# Tuning a minibinder against UPF0102 protein HMPREF6485_0115

The target was UPF0102 protein HMPREF6485_0115, from Bacteroidales.

Target sequence: MAEHNELGKWGEELAAKYLEQKGYVIRDRDWRQGKLDLDIVAVADDGETVVFVEVKARKTNAFGQPEQAVDAKKIKRLARAADSYVKSLGVSAPLRFDIVSIIGDQKEAQTIEHIVDAFNPMVIV

Starting binder sequence: MTIEQLEKRIEKLEKWLEKNVEKYLEAQKYADGDEDPYVAVSLFEHQADQYVKAKIELAEKKKQ

Folding the sequences together gives this model.
Amino acid sequence: MAEHNELGKWGEELAAKYLEQKGYVIRDRDWRQGKLDLDIVAVADDGETVVFVEVKARKTNAFGQPEQAVDAKKIKRLARAADSYVKSLGVSAPLRFDIVSIIGDQKEAQTIEHIVDAFNPMVIV
Amino acid sequence: MTIEQLEKRIEKLEKWLEKNVEKYLEAQKYADGDEDPYVAVSLFEHQADQYVKAKIELAEKKKQ
Repeated sequence: MAEHNELGKWGEELAAKYLEQKGYVIRDRDWRQGKLDLDIVAVADDGETVVFVEVKARKTNAFGQPEQAVDAKKIKRLARAADSYVKSLGVSAPLRFDIVSIIGDQKEAQTIEHIVDAFNPMVIV
Repeated sequence: MTIEQLEKRIEKLEKWLEKNVEKYLEAQKYADGDEDPYVAVSLFEHQADQYVKAKIELAEKKKQ
């Protein structure tokens, strides 16, 4: 129970530091409105594009393969959250959706992959 | 924002809108009481509004 939450918190912390080292400015972390949430909202290194970053952290999948994609149902939820965010915060900038995938020990990361422009929020049923 | 910054923003918004206009038109066919099509419509219209606002701001700055 606590270890599952700790992996998620560790992953978000590491992703935020990683993005800052790449010149991104973190705007929000764990943003929530009702049932909607966003892991990280950042400004890209162009100083303009607002990026919604989904963080995926795991140690190693003992029974399955690493998952790099976000399924359509999750994409819809992220699009809804982003829509709420841009309207609530008055975002005028272009938007982008990224994934930061982390595989490793909760205390020490092994692999970080930043997938820029990882998915399109314009998902139709 | 400077004229140059506005021009860059406009270019990025225009490319995004152009990339997604067909998905927007398709989403409108299903925008009827269901949450999924509404989000696609809502997000596209937000970006379109920011595009128009940026174009207006650029035009005003070029008059100065």

All structures and binding effects here were computed, and would need confirming by experiment.

## Trial 1: K23R and Q47V

In the starting binder, the first parent sequence, K23 in helix 1 lay against target M122, and Q47 in helix 2 against target L95. Swapping in K23R and Q47V was predicted to leave a far weaker binder, so neither was kept. The variant could not be placed reliably on the target. Arginine is bulkier than lysine, and valine lacks glutamine's reach and hydrogen-bonding amide, so either could have been responsible.

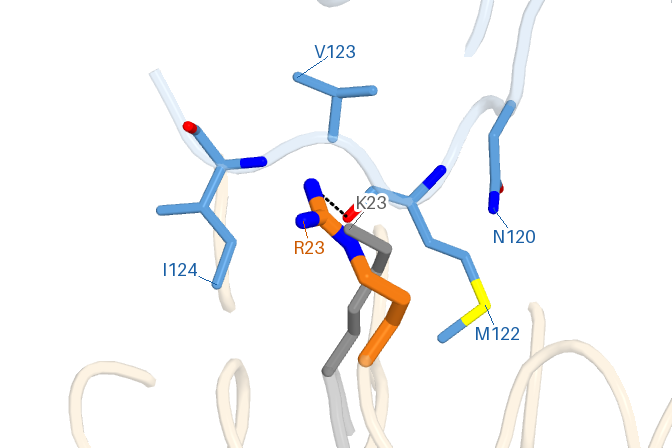
K23R near target N120, M122, V123 and I124, with the old side chain gray, the new one orange and target residues blue. Here and below, any dashes link polar atoms that lie close in one sampled model; the description keeps to bonds found in a majority of the models.

## Trial 2: Y24F

Binder Y24, in helix 1, only grazed target M122. Y24F yielded a binder computed to be about equivalent to the parent sequence, and was not adopted. Phenylalanine grazed M122 too, although some contacts elsewhere rearranged. The tyrosine hydroxyl apparently contributed little.

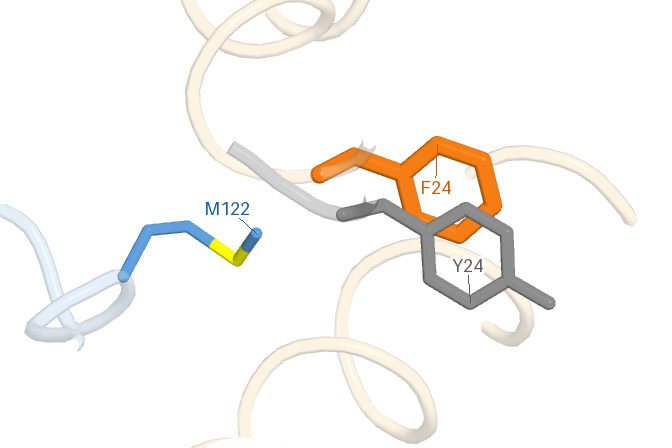
Y24F beside target M122.

## Trial 3: H46D

Binder H46, in helix 2, rested on target V86 and hydrogen-bonded to the backbone of target V91. The predicted interface with H46D was about as good as that of the parent sequence, which stayed in place. Aspartate only brushed V91, but binder Q47 gained hydrogen bonds to the target backbone at A93 and L95. These may have offset the loss of the ring's contacts.

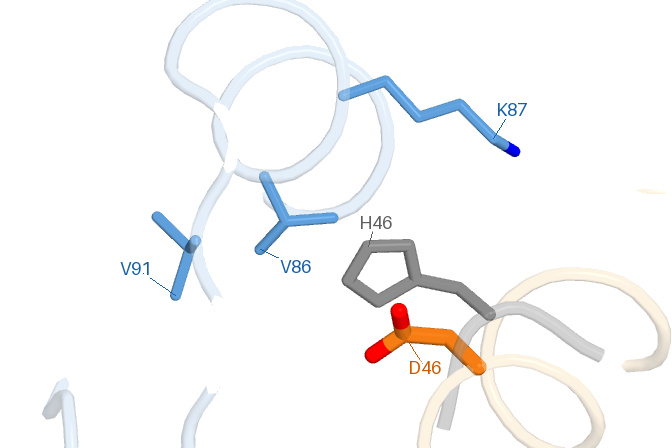
H46D with target V86, K87 and V91.

## Trial 4: R9L

Binder R9, in helix 1, contacted target E48, S92 and P94, forming a salt bridge to E48 and a hydrogen bond to the S92 backbone. The computed verdict on R9L was greatly reduced binding, and it was dropped. No dependable bound arrangement emerged. Leucine's side chain offers no polar interactions, which may have suited it poorly to a spot beside an acidic group and backbone atoms.

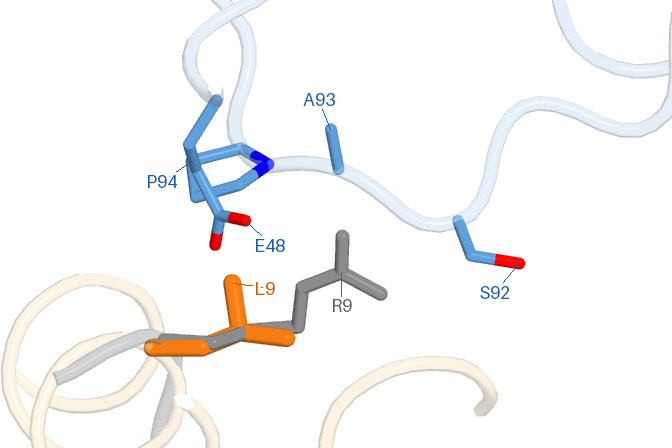
R9L superimposed on the parent's pose, with target E48, S92, A93 and P94.

## Trial 5: K19E and A27L

In binder helix 1, K19 lightly touched target D117 and N120, and A27 skimmed target I124. With K19E and A27L, the binder was a weaker predicted hit than the parent sequence, and was set aside. E19 held no lasting contact, L27 reached target V125, and the binder shifted position. Repulsion between E19 and target D117, or leucine's extra bulk, could have caused the shift.

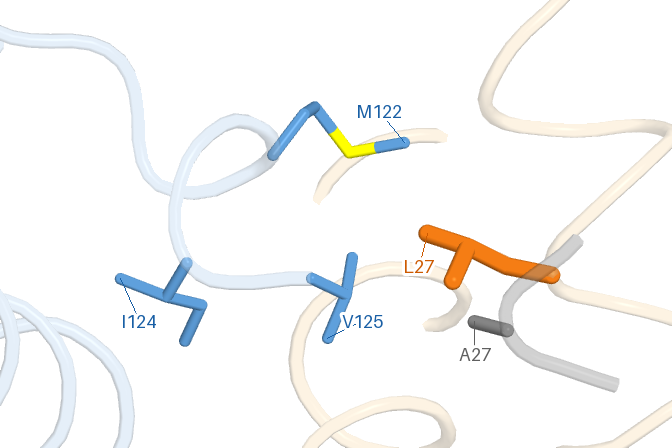
A27L with target M122, I124 and V125.

## Trial 6: Y24F and S42Y

Y24F, at the fringe of target M122, was now paired with S42Y in helix 2, where serine hydrogen-bonded to target D83 and K87. Against the parent sequence, the variant lost heavily on predicted affinity and was discarded. Y42 leaned on D83 but made neither hydrogen bond. Since Y24F alone had been neutral, S42Y was the likelier cause: tyrosine probably held its hydroxyl too far out to replace serine's.

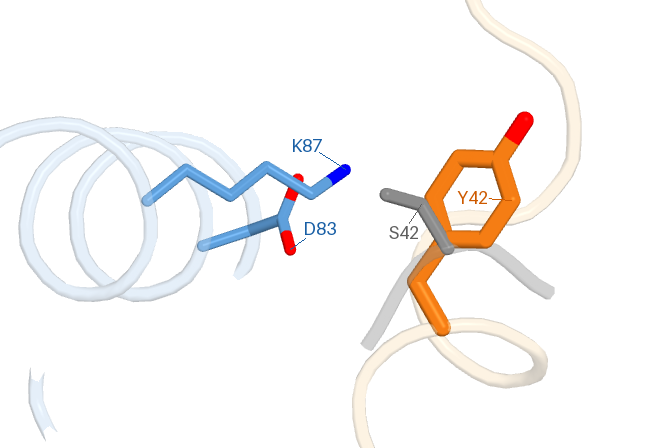
S42Y beside target D83 and K87.

## Trial 7: H46S

This mutation replaced the binder histidine that met target V86 and the V91 backbone. Swapping in H46S left a far weaker binder in the prediction, so histidine stayed. Serine made only glancing contact with target K87. Loss of the ring could not be the whole explanation, because aspartate had been tolerated. One possible difference was that binder Q47 gained no compensating hydrogen bonds this time.

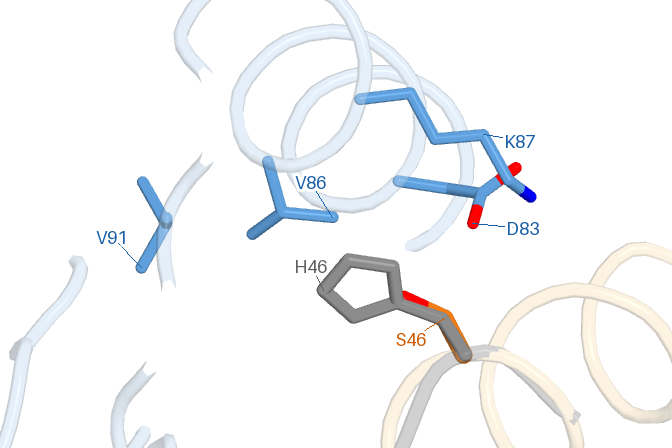
H46S with target D83, V86, K87 and V91.

## Trial 8: Q50M

Binder Q50, in helix 2, lay against target S92 and hydrogen-bonded to it. Q50M yielded a binder predicted to be tighter, which became the parent sequence. Methionine stretched across target S92, A93 and P94. Binder H46 and Q47 gained hydrogen bonds to the target backbone at A93 and L95, respectively, although binder K12 lost its salt bridge to target D46. A flexible, nonpolar side chain probably fitted this loop better than an amide did.

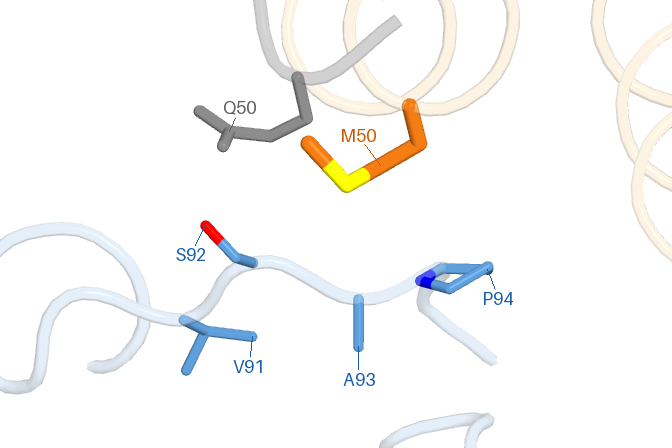
Q50M with target V91, S92, A93 and P94.

## Trial 9: A27P

Binder A27 sat in helix 1, just within reach of target I124. The modelled interface with A27P was far worse than that of the parent sequence, and alanine was retained. Proline made no stable target contact, and binder D36 lost its packing and salt bridge with target K76. Lacking a backbone amide hydrogen, proline may have distorted the helix and disturbed the nearby start of helix 2.

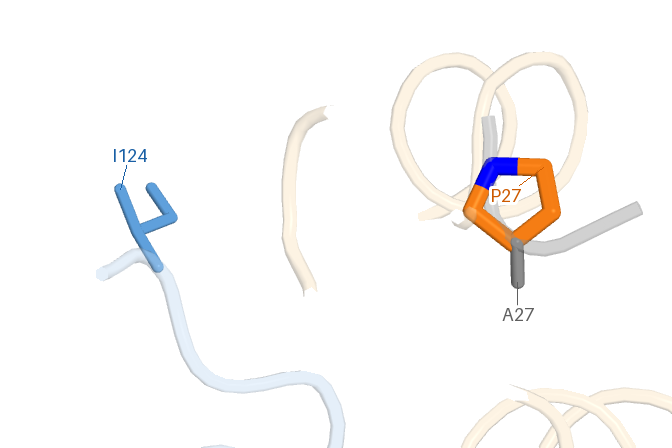
A27P beside target I124.

## Trial 10: F44D

Binder F44, in helix 2, was among the residues gathered around target M122. The predicted verdict on F44D was sharply reduced binding, so it went no further. The complex had no trustworthy arrangement. Replacing an aromatic ring with a short, charged group probably spoiled the nonpolar surroundings of the methionine.

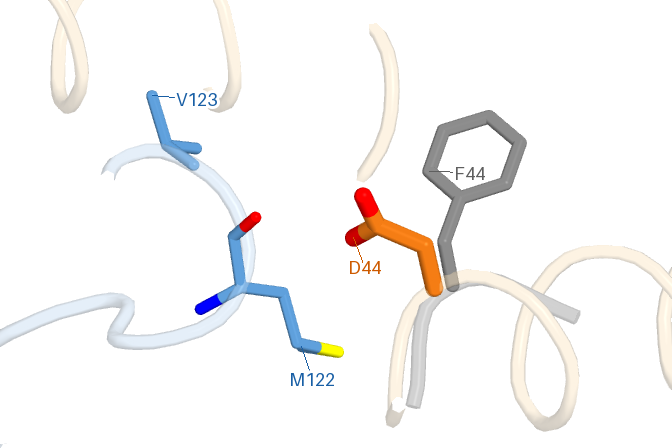
F44D with target M122 and V123.

## Trial 11: Y30M and H46L

Binder Y30, in helix 1, now only skimmed target I124, while H46 contacted target V86, V91 and L95 and hydrogen-bonded to the A93 backbone. The binder with Y30M and H46L was a much weaker computed hit, and both mutations were dropped. Its position on the target was uncertain. Leucine could not supply histidine's hydrogen bond, a plausible cost, but Y30M may also have contributed.

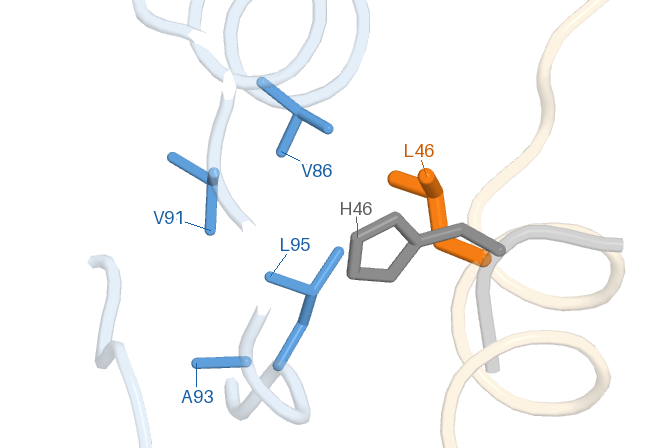
H46L superimposed on the parent's pose, with target V86, V91, A93 and L95.

## Trial 12: L13A and Q47R

Binder L13, in helix 1, rested on target P94, while Q47 lay against target L95 and hydrogen-bonded to its backbone. Against the parent sequence, the variant with L13A and Q47R lost on predicted affinity and was not kept. Alanine had no persistent target contact, and arginine merely brushed target L95 and P121. Either loss of fit might have outweighed a new hydrogen bond from binder K53 to target S92.

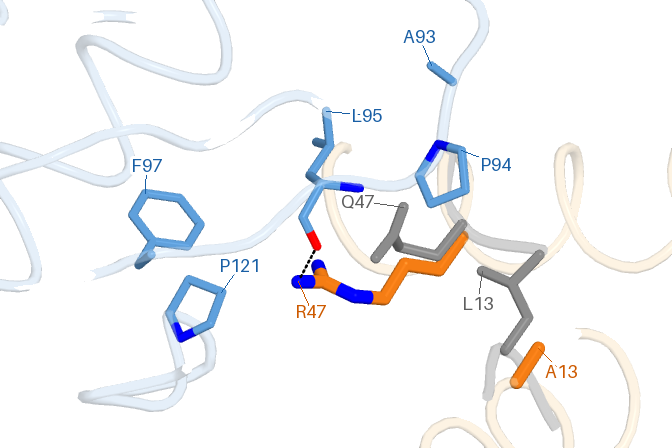
Q47R and L13A with target A93, P94, L95, F97 and P121.

## Trial 13: F44P

This mutation replaced the binder's helix 2 phenylalanine that lay against target M122. Swapping in F44P was predicted to leave a far weaker binder, so the parent sequence stood. As with aspartate, no reliable placement was found. Proline may have disrupted the helix, but the two results together suggested that the large nonpolar ring itself mattered.

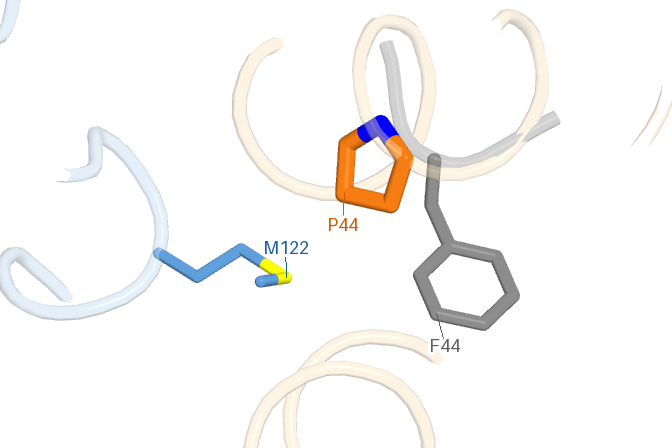
F44P beside target M122.

## Trial 14: V39T and K53M

In binder helix 2, V39 sat against target A79 and R80, and K53 had marginal contact with target S92. V39T and K53M yielded a binder modelled as roughly equivalent to the parent sequence, and neither was carried forward. Threonine kept valine's contacts, presumably because their shapes are similar. M53 found no steady partner, but lysine had offered little contact to lose.

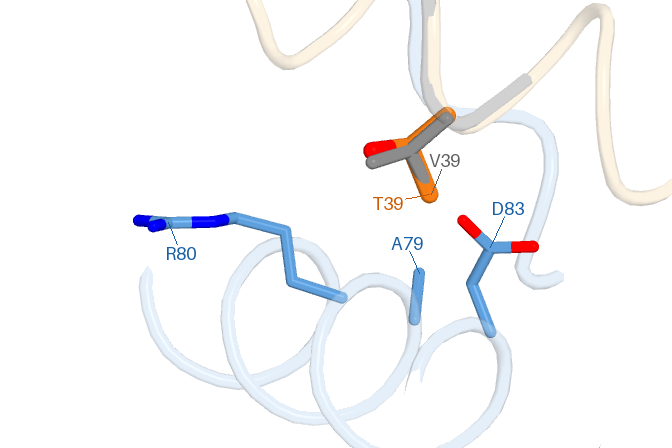
V39T with target A79, R80 and D83.

## Trial 15: R9Q

Since Q50M, binder R9 had stopped packing against target S92, but still touched target E48 and P94 and formed the E48 salt bridge. The predicted interface with R9Q was better, and this variant became the parent sequence. Glutamine kept the P94 contact, while binder K53 gained hydrogen bonds to the side chain and backbone of target S92. The salt bridge was evidently dispensable here. Glutamine's polarity may explain why it fared better than leucine, although leucine had been tried before Q50M.

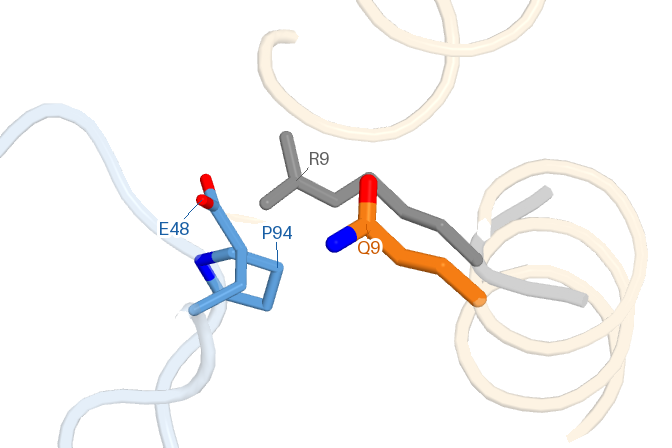
R9Q with target E48 and P94.

## Trial 16: G33S and E57A

Neither G33, in the loop between the binder's helices, nor E57, in helix 2, had a lasting target contact. The computed verdict on G33S with E57A was improved binding, and both joined the parent sequence. The new residues made no steady contact either, so the contacts did not explain the gain. Serine might have restrained the loop, or alanine stabilized the helix, but their effects were not separated.

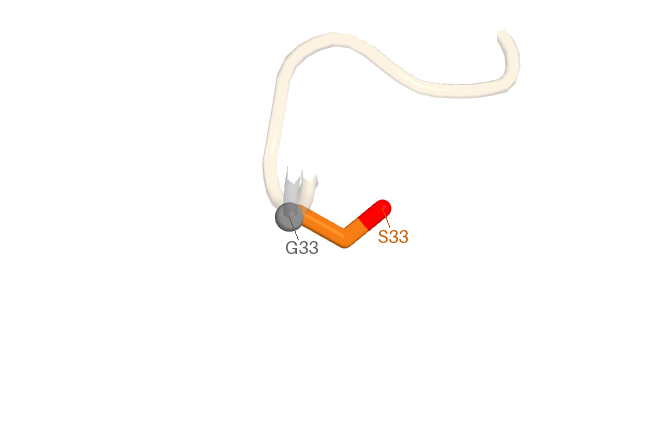
G33S, with no target residue near enough to be drawn.

## Trial 17: A40E

Binder A40, in helix 2, was tucked against target M122. The binder with A40E was a weaker predicted hit than the parent sequence, and alanine stayed. Glutamate touched target K76, M122 and V123 and formed a salt bridge to K76. However, binder E35 lost its salt bridge to target R80, and binder D36 no longer packed against K76. The larger side chain seemed to gain its contacts at its neighbors' expense.

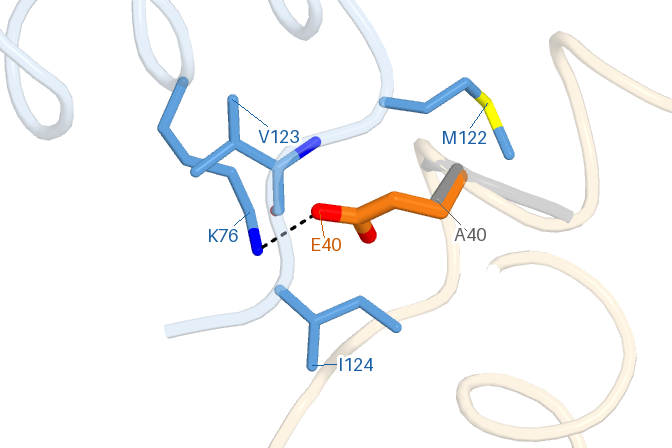
A40E with target K76, M122, V123 and I124.

## Trial 18: V39I and M50S

Binder V39 touched target A79 and R80, and M50 spanned target S92, A93 and P94. Against the parent sequence, the variant with V39I and M50S lost badly on predicted affinity and was discarded. Isoleucine added contact with target D83, whereas serine only grazed S92 and A93, and binder K53 lost its hydrogen bond to the S92 backbone. Losing methionine's coverage was a plausible cause, given trial 8, though V39I could not be excluded.

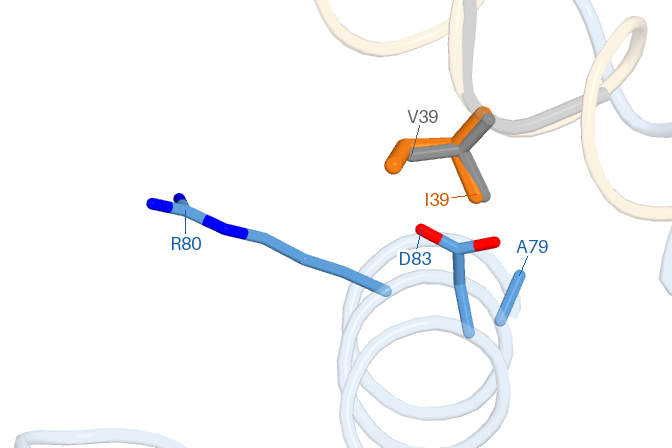
V39I with target A79, R80 and D83.

## The final design

The best design came from trial 16 and carried R9Q, G33S, Q50M and E57A. It was predicted to bind far better than the starting binder, and its interface was modelled with confidence.

Final binder sequence: MTIEQLEKQIEKLEKWLEKNVEKYLEAQKYADSDEDPYVAVSLFEHQADMYVKAKIALAEKKKQ

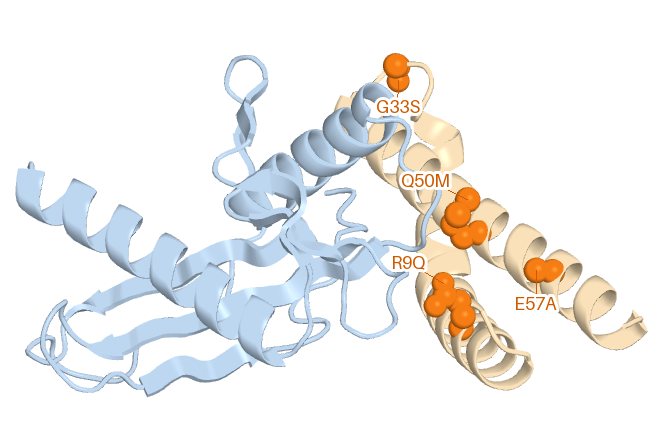
The whole final complex, with the target pale blue, the binder pale orange and side chains that differ from the start as orange spheres.

## What this target wants from a binder

Along target S92 to L95, the predictions favored nonpolar coverage combined with hydrogen bonds to the backbone. Binder M50 and L13 supplied the coverage, while H46, Q47 and K53 supplied the bonds. Position 9 did best with polar, uncharged glutamine. Position 46 tolerated aspartate in the starting binder, but not serine.

Around target M122, the favored design kept aromatic F44 and small A40, alongside binder W16, N20 and K23. Facing the target helix from K76 to K87, it used acidic E35 and D36 for salt bridges, V39 and L43 for packing, and Y38 and the small S42 for hydrogen bonds. Several of these were never mutated, so their roles rested on modelled contacts alone.

The predictions disfavored proline at helical positions 27 and 44, acidic residues at 40 and 44, leucine at 9 and probably a bulky ring at 42. Replacements of L13, Q47 or M50 also fared poorly, though only in paired mutations. A new contact was best judged together with whatever the rest of the interface lost.